The target is the antibiotic biosynthesis monooxygenase from Bifidobacterium.

Target sequence: MQVIYATVHVKDENKTEFVRIMTELVTKSAAEPGCAGYNLLQREDDPNEFAFVEFWPTEEAHTAHCDTEHFQTLFPQACALIEGEVEGIISNVLV

Starting antibody Fv, with VH and VL each numbered sequentially: VH: QVQLVQSGAEVKKPGASVKVSCKASGYTFTSYTMNWMRQAPGQGLEWMGWIIIGTGIIKYADKFQGRVTFTLDTSISTAYMELSRLRSDDTAVYYCARSTPDYTAPFDYWGQGTLVTVSS VL: DVVMTQSPLSLPVTLGQPASISCRSSQSLVTVYSPNALHWYLQKPGQSPQLLIYKISNRASGVPDRFSGSGSGTDFTLKISRVEAEDVGVYYCMQNLYTPYTFGQGTKLEIK

Co-folded model of the target and the binder:
């Protein structure tokens, strides 16, 4: 089980559009047969900070996700609305 | 038969603005992203930003933020780039180039370029 | 900004001989998303750039098979197995993983 997570910062003027795009990306990604979980989180004490948290049983399932039309078209749109770059971190579930 | 035809050369004074057009044909305009680059005389290529035509989402290169504006007229399949507060170091050939809206897609077709000369 | 450094900047080649152009990025272009976001363009004299190789190693439509691309991480190479007169121009690598998207300085290929 691989977990991919990233934190991003989104200015007030971009939050509504960012959440709209991410809602579609999350909905379609969670429906993939290889996806064990996909969530967008908003930090309670900083509502401009968001996190992607993704659960992929296999590396092949994540590779297939990156090739989907919904990832390919929606991810660049979301990236345009954040400050800086998305830097995903891969972790294995230990416990 | 994909073609991007840009507007003609322009001569401008410092402090003015320029608006370059890029008319697309031979494909579904709203299904693509338009990128803008420039090339100063004797220099390499510099990316200025992109617009995802179907959504209107824009990314400007930070260097041009506040001086550049991308607009569209989808009824005539045309993208526009406007650069304001021109300086002599904005003298360059400006290019439009198409990509699919996919993550890290290459620029597969380029316009012919538009020379903008800024001189006092 | 990601700096793309090309070598050599000037490449005189005898007609029919091989040519090789190096491109190095200031940071790795490998991510968890595996985008292969390194592309090559050719700008012939008096023309706009044209796509030559995309995503490291894929030839664009109409590009002859004497052109090939390879590399990963920070080091990338464009090769021409036998240079022809029509290959004259300036070759640029470009990364579009990180904004701003950045080009190498260019490699001017000319027949000596």
């Amino acid at each position: 089980m691989q977990v991919i997570y990233a934190t991003v910062h989104v200015k007030d003027e971009n939050k509504t559009e960012f959440v709209r795009i991410m809602t579609e990306l999350v909905t379609k990604s969670a429906a993939e047969p290889g996806c064990a979980g996909y969530n967008l989180l908003q930090r309670e004490d900083d509502p401009n900070e968001f996190a992607f948290v993704e659960f992929w049983p296999t590396e092949e399932a994540h590779t297939a996700h990156c090739d989907t039309e919904h990832f390919q078209t929606l991810f660049p749109q979301a990236c345009a609305l954040i400050e800086g770059e998305v830097e995903g971190i891969i972790s294995n579930v230990l416990v | 038969q994909v073609q991007l035809v840009q507007s003609g050369a322009e001569v401008k004074k410092p402090g003015a603005s320029v608006k370059v057009s890029c008319k697309a044909s031979g494909y579904t305009f709203t299904s693509y992203t338009m990128n803008w680059m420039r090339q100063a005389p004797g220099q390499g290529l510099e990316w200025m930003g992109w617009i995802i035509i179907g959504t209107g989402i824009i990314k400007y290169a930070d260097k041009f933020q506040g001086r550049v504006t991308f607009t569209l007229d989808t009824s005539i399949s045309t993208a526009y780039m406007e650069l304001s507060r021109l300086r002599s170091d904005d003298t360059a050939v400006y290019y439009c180039a198409r990509s699919t809206p996919d993550y890290t897609a290459p620029f597969d077709y380029w316009g012919q370029g538009t020379l903008v000369t800024v001189s006092s | 900004d990601v700096v793309m450094t090309q070598s050599p900047l000037s490449l005189p080649v005898t007609l029919g001989q091989p040519a090789s152009i190096s491109c190095r990025s200031s940071q790795s272009l490998v991510t968890v998303y595996s985008p292969n976001a390194l592309h090559w363009y050719l700008q012939k004299p008096g023309q706009s750039p044209q796509l030559l190789i995309y995503k490291i190693s894929n030839r664009a439509s109409g590009v002859p098979d004497r052109f090939s691309g390879s590399g990963s991480g920070t080091d990338f190479t464009l090769k021409i197995s036998r240079v022809e007169a029509e290959d004259v121009g300036v070759y640029y690598c470009m990364q579009n993983l990180y904004t701003p998207y950045t080009f190498g300085q260019g490699t001017k290929l000319e027949i000596k």

All the structures and binding effects described here come from computation, and none has been measured.

The first mutant combines VH Y103→G in CDR-H3 with VL Y98→W in CDR-L3, and computed binding goes down sharply. In the starting design, which is the initial template, VH Y103 rests against target F75 and P76 and makes backbone hydrogen bonds with target Q72, while VL Y98 lies against target E85. The mutant cannot be placed reliably on the target. Glycine removes a ring and loosens the backbone, and tryptophan needs extra room, so either edit could be responsible. Neither is kept.

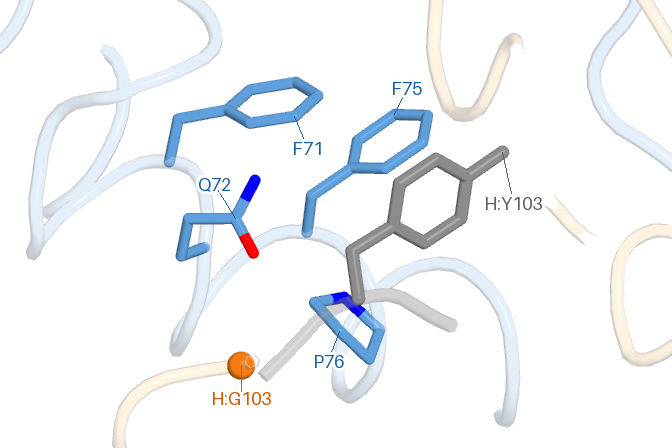
VH Y103→G is overlaid on the template's pose near target F71, Q72, F75 and P76, with the old side chain gray, the new one orange and target residues blue. Only one of the repeated predictions is pictured each time, with dashes for its possible hydrogen bonds; the text goes by what most predictions agree on, which may be fewer bonds.

Pairing VH D102→R in CDR-H3 with VL S34→D in CDR-L1 is predicted to weaken binding greatly. VH D102 touches target Q72 in the template, whereas VL S34 has no lasting contact. With no dependable model of the mutant complex, the contacts cannot say whether the bulky arginine or the new negative charge in VL is the problem. The template stays as it is.

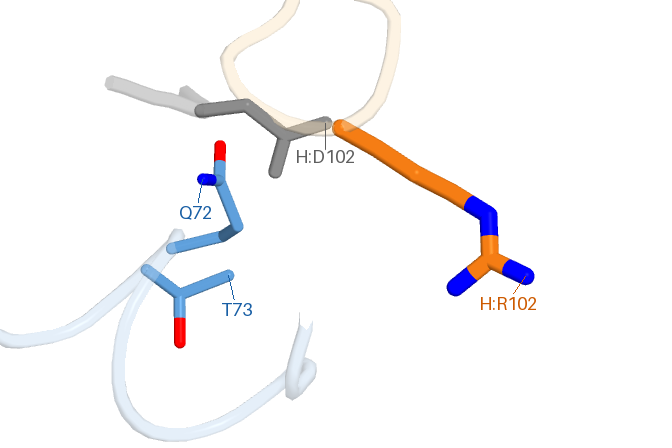
VH D102→R is overlaid on the template's pose beside target Q72 and T73.

With VL T99→L in CDR-L3, computed binding is about the same. The threonine hydrogen bonds to target E85 through backbone and side chain, while leucine, which has no hydroxyl, only grazes that glutamate. Elsewhere, VH P101 comes into contact with target T73. Either this offsets the loss, or the hydrogen bonds are worth little because water can satisfy the same groups. The edit is not carried forward.

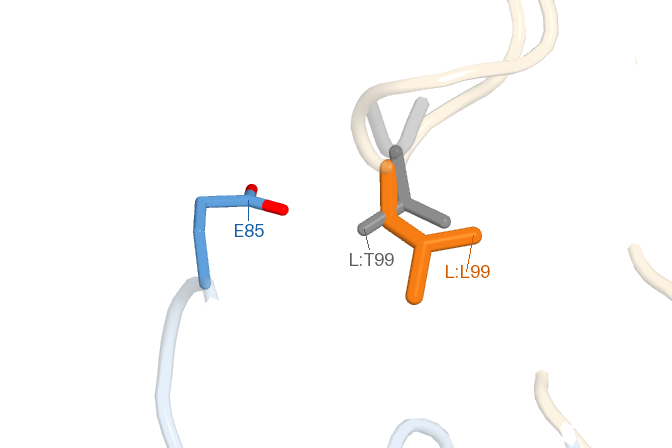
VL T99→L is shown next to target E85.

VL Y33→K in CDR-L1 leaves the modelled interaction essentially unchanged. The tyrosine sits against target F71 and F75. Lysine still touches F71 but gives up F75, and it gains a salt bridge to target E54, a hydrogen bond to H62 and contact with C66. This part of the target offers both aromatic and polar partners, and trading one kind for the other appears to come out even. The template keeps its tyrosine.

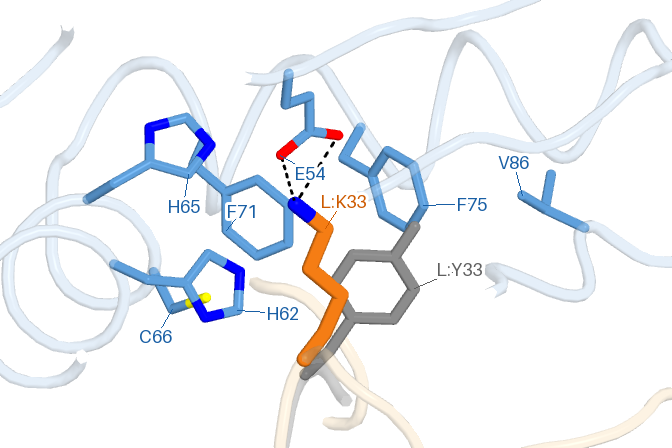
VL Y33→K is shown among target E54, H62, C66, F71 and F75.

The VH Y103→I mutant is expected to be a much weaker binder. It has no trustworthy bound arrangement in place of the tyrosine's contacts with target Q72, F75 and P76. Because this is a single edit, it shows that the position matters in its own right. Being hydrophobic is apparently not enough: a flat ring probably covers this helical surface in a way that a shorter, branched side chain cannot. The edit is dropped.

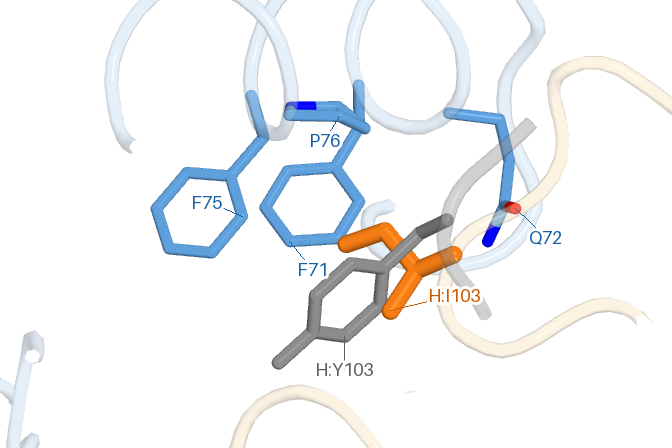
VH Y103→I is shown with target F71, Q72, F75 and P76.

For VH Y103→V, the modelled interaction gets far weaker, and again no convincing complex emerges. Valine has even less reach toward target F75 and P76 than isoleucine. Both also branch right next to the backbone, which may disfavor the loop shape that hydrogen bonds to target Q72. The tyrosine stays.

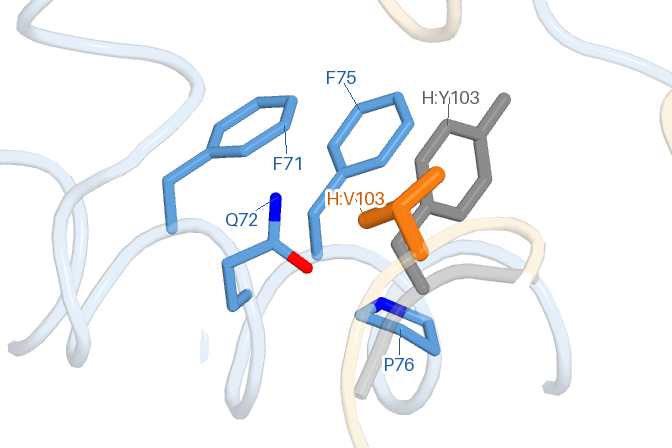
VH Y103→V is drawn beside target F71, Q72, F75 and P76.

Making VH I52→L and VH I57→Q together in CDR-H2 is predicted to weaken binding. Both isoleucines lean on target Q77, as do their replacements, and VL Y98 even picks up a hydrogen bond to target E87. The contacts therefore do not explain the decline. A poorer fit for leucine or the cost of partly burying a polar glutamine is plausible, but the pair cannot be separated here, and neither edit is retained.

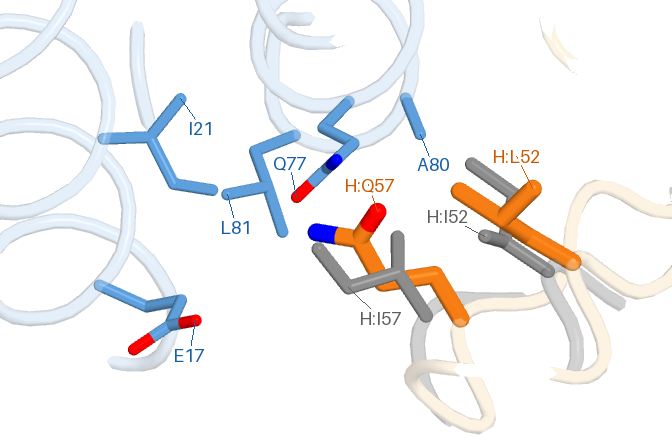
VH I52→L and VH I57→Q are shown with target E17, I21, Q77, A80 and L81.

With VH Y103→W, computed binding goes down, though less severely than with isoleucine or valine. Tryptophan preserves the backbone hydrogen bonds with target Q72 and the packing against F75 and P76, and it also reaches F71. That supports the idea that this site needs an aromatic ring. The added contact brings no net benefit, perhaps because the larger indole fits less comfortably, so the template is unchanged.

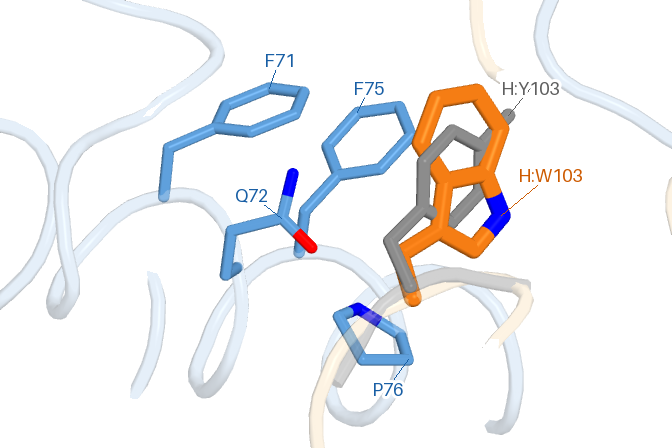
VH Y103→W appears alongside target F71, Q72, F75 and P76.

A mutant carrying the neighboring edits VH D102→L and VH Y103→I is expected to be a far weaker binder. The original residues meet target Q72, F75 and P76 between them, but the mutant has no reliable placement. Since Y103→I is very damaging alone, it could account for the whole result. All this says about the leucine is that it fails to rescue the loop, and both edits are discarded.

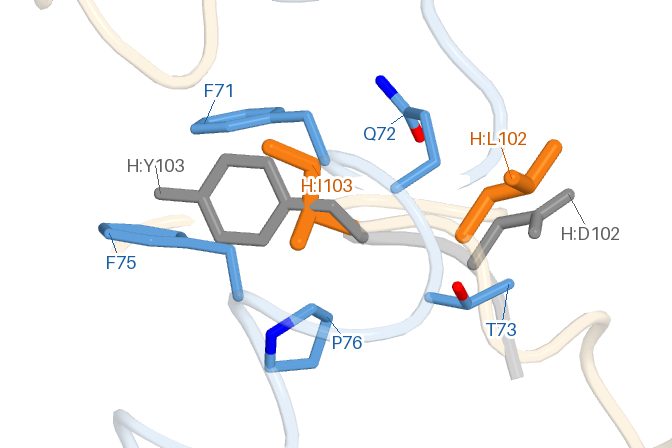
VH D102→L and VH Y103→I are shown with target F71, Q72, T73, F75 and P76.

VH S31→D in CDR-H1 is predicted to strengthen binding. Neither the serine nor the aspartate stays in touch with the target, and the contact that does appear is on the other chain, between VL V32 and target I4. A small shift in how the Fv sits is possible, but the contacts offer no direct explanation. This mutant becomes the template.

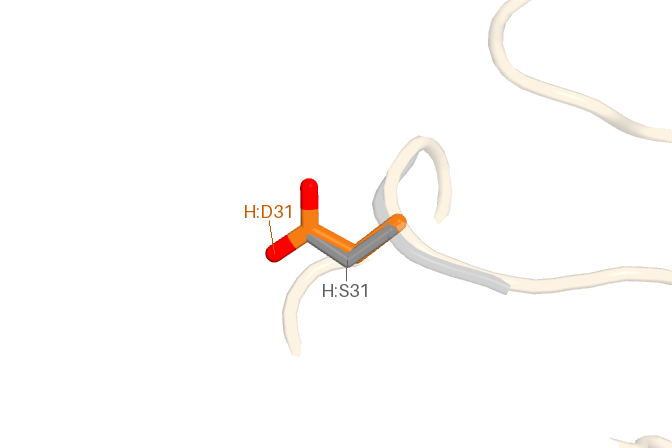
VH S31→D is shown with no target residue near enough to draw.

On this template, VL Y98→K makes the modelled interaction much weaker. The tyrosine lies against target E85, so a lysine might look like an easy route to a salt bridge, yet the mutant yields no credible bound structure. The ring probably supplies a shaped surface, or supports CDR-L3, in a way that a flexible charged chain cannot. The edit is left out.

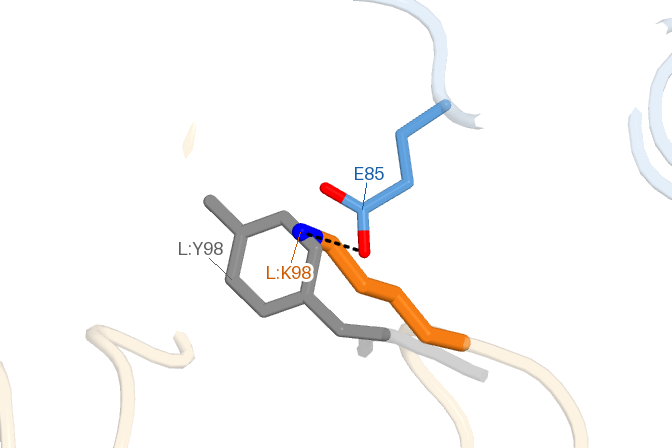
VL Y98→K is shown beside target E85.

Computed binding holds steady with VL Y98→F. Phenylalanine rests against target E85 just as tyrosine does, which suggests that the ring does the useful work and the hydroxyl is dispensable. With no gain, the template keeps VL Y98.

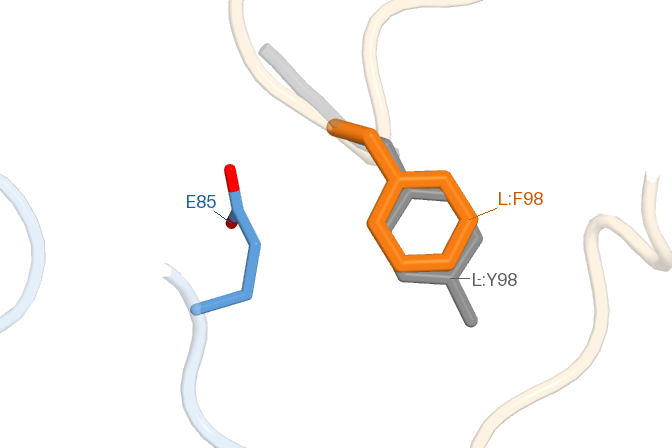
VL Y98→F is drawn with target E85.

The VL Y98→H mutant is expected to bind about as well as the template. Histidine maintains the packing against target E85 and adds a hydrogen bond to it, while VL V32 loses touch with target I4. Those changes may cancel. Tyrosine, phenylalanine and histidine all serve here where lysine does not, pointing to a flat ring as the shared requirement. The edit is not taken up.

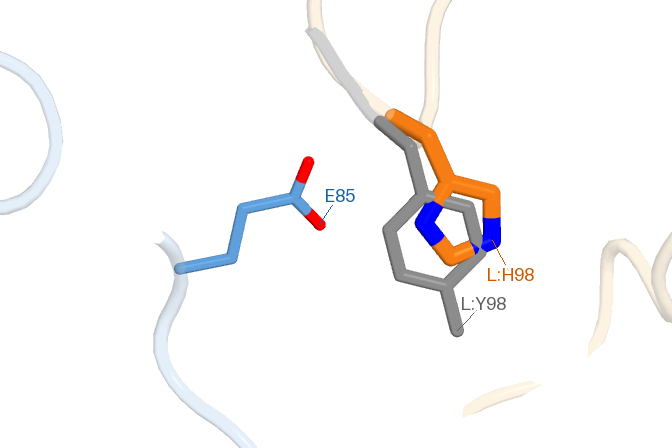
VL Y98→H appears next to target E85.

VH Y103→I comes up again, now alongside the retained VH S31→D, and computed binding goes down steeply. In this template the tyrosine touches target F71 as well as F75 and P76, with its backbone still bonded to Q72. The isoleucine mutant once more has no well-defined position on the target, so the CDR-H1 edit does not seem to relieve the need for the ring. The template stands.

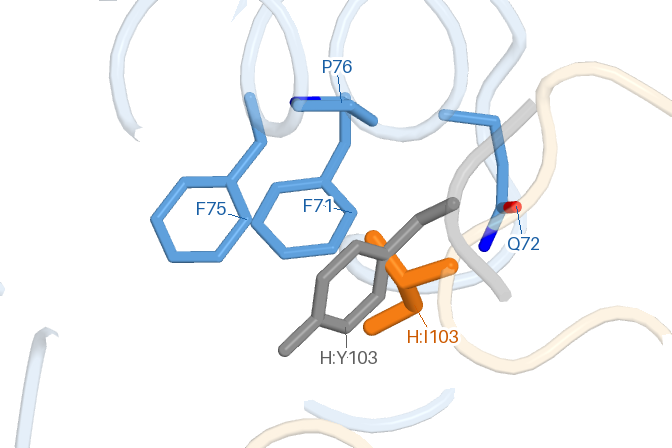
VH Y103→I is drawn near target F71, Q72, F75 and P76.

With VH D102→K, the modelled interaction gets stronger. Lysine keeps the contact that aspartate has with target Q72 and adds a salt bridge to target E69. The likely reason for the gain is that a long, positive side chain can reach an acidic residue that a short, negative one would tend to repel. This also cautions against blaming positive charge for the earlier VH D102→R result, which could reflect arginine's shape or the accompanying VL S34→D. The template now carries VH S31→D and VH D102→K.

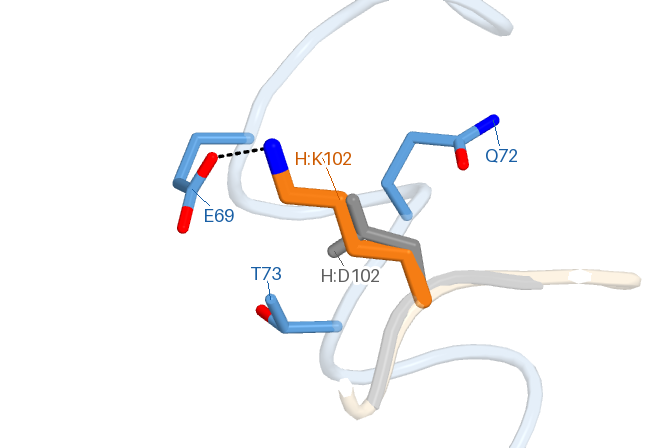
VH D102→K is shown with target E69, Q72 and T73.

VH I52→N is predicted to weaken binding by a large margin. The isoleucine presses against target Q77, and although asparagine could in principle hydrogen bond to a glutamine, the mutant cannot be positioned with any certainty. Nonpolar bulk of a particular shape may be what counts here, either against the target or in supporting CDR-H2. That would fit the milder loss in the earlier mutant with leucine, although it also changes VH I57. Isoleucine is retained.

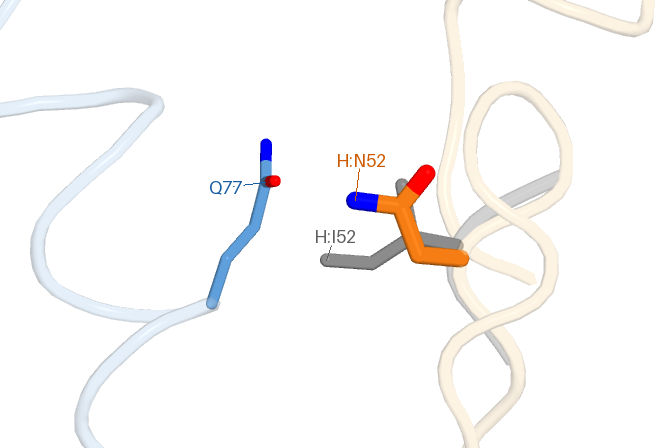
VH I52→N is overlaid on the template's pose next to target Q77.

When VL P35→K in CDR-L1 is combined with VL Y101→F in CDR-L3, computed binding goes up. Neither position has a persistent target contact before or after, but VL Y33 gains a hydrogen bond to target E54. Replacing the rigid proline might let CDR-L1 settle differently, or removing the hydroxyl at VL 101 might adjust packing within the Fv. Neither edit is tested alone, so the credit belongs to the pair, and both are kept.

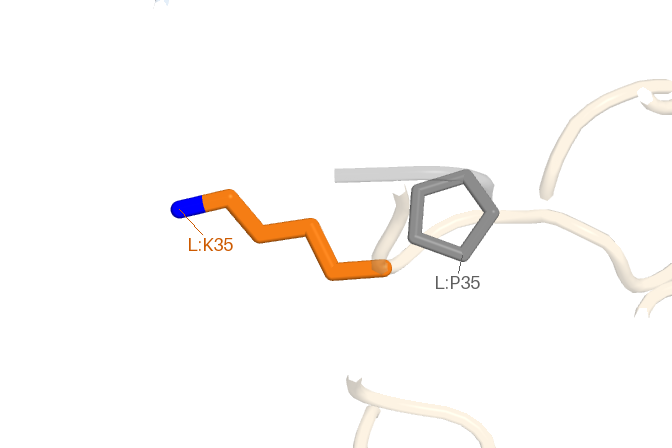
VL P35→K is shown with the previous binder overlaid on the new pose and no target residue close enough to draw.

That mutant is the best design overall and is expected to be a much stronger binder than the starting Fv. It carries VH S31→D, VH D102→K, VL P35→K and VL Y101→F.

Final sequence: VH: QVQLVQSGAEVKKPGASVKVSCKASGYTFTDYTMNWMRQAPGQGLEWMGWIIIGTGIIKYADKFQGRVTFTLDTSISTAYMELSRLRSDDTAVYYCARSTPKYTAPFDYWGQGTLVTVSS VL: DVVMTQSPLSLPVTLGQPASISCRSSQSLVTVYSKNALHWYLQKPGQSPQLLIYKISNRASGVPDRFSGSGSGTDFTLKISRVEAEDVGVYYCMQNLYTPFTFGQGTKLEIK

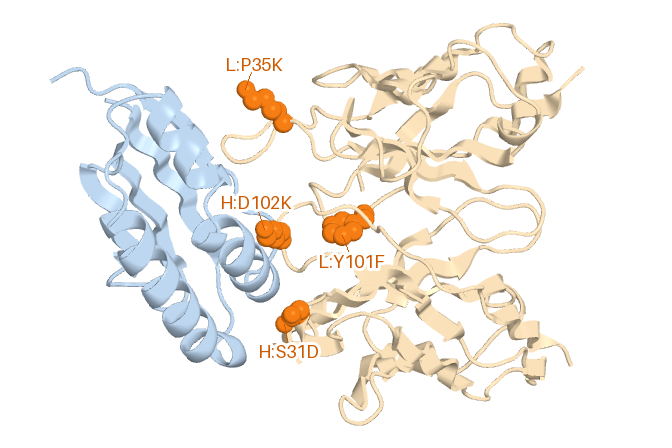
The whole final complex is shown with the target pale blue, the binder pale orange and the side chains that differ from the start as orange spheres.

For this target, the predictions favor a binder whose CDR-H3 sits on the helical stretch from target E69 to P76. Tyrosine is the best residue tried at VH 103, where it covers target F71, F75 and P76 and makes backbone hydrogen bonds with Q72. Beside it, lysine at VH 102 pairs with target E69. In CDR-H2 they favor keeping the isoleucines at VH 52 and 57 against target Q77. VH W50 and K59 touch target A80 in the final model, but their importance is untested.

On the VL side, they favor a modest aromatic ring at position 98 against target E85, whether tyrosine, phenylalanine or histidine. VL V32 contacts target I4, G88 and I90, and VL Y33 spans target F71, F75, V86 and the acidic E54. VL 33 tolerates lysine and VL 99 tolerates leucine, at least in the starting design. Aspartate at VH 31 and the VL K35 and F101 pair are also favored despite having no steady target contact, so positions outside the contact surface deserve attention.

The predictions argue against branched aliphatic residues at VH 103 and, less strongly, tryptophan there. They also disfavor asparagine at VH 52 and lysine at VL 98. An acidic target residue nearby is not reason enough to add a positive charge: computed binding goes up when lysine keeps the existing packing and adds a salt bridge, as at VH 102, and goes down sharply when it replaces the ring at VL 98.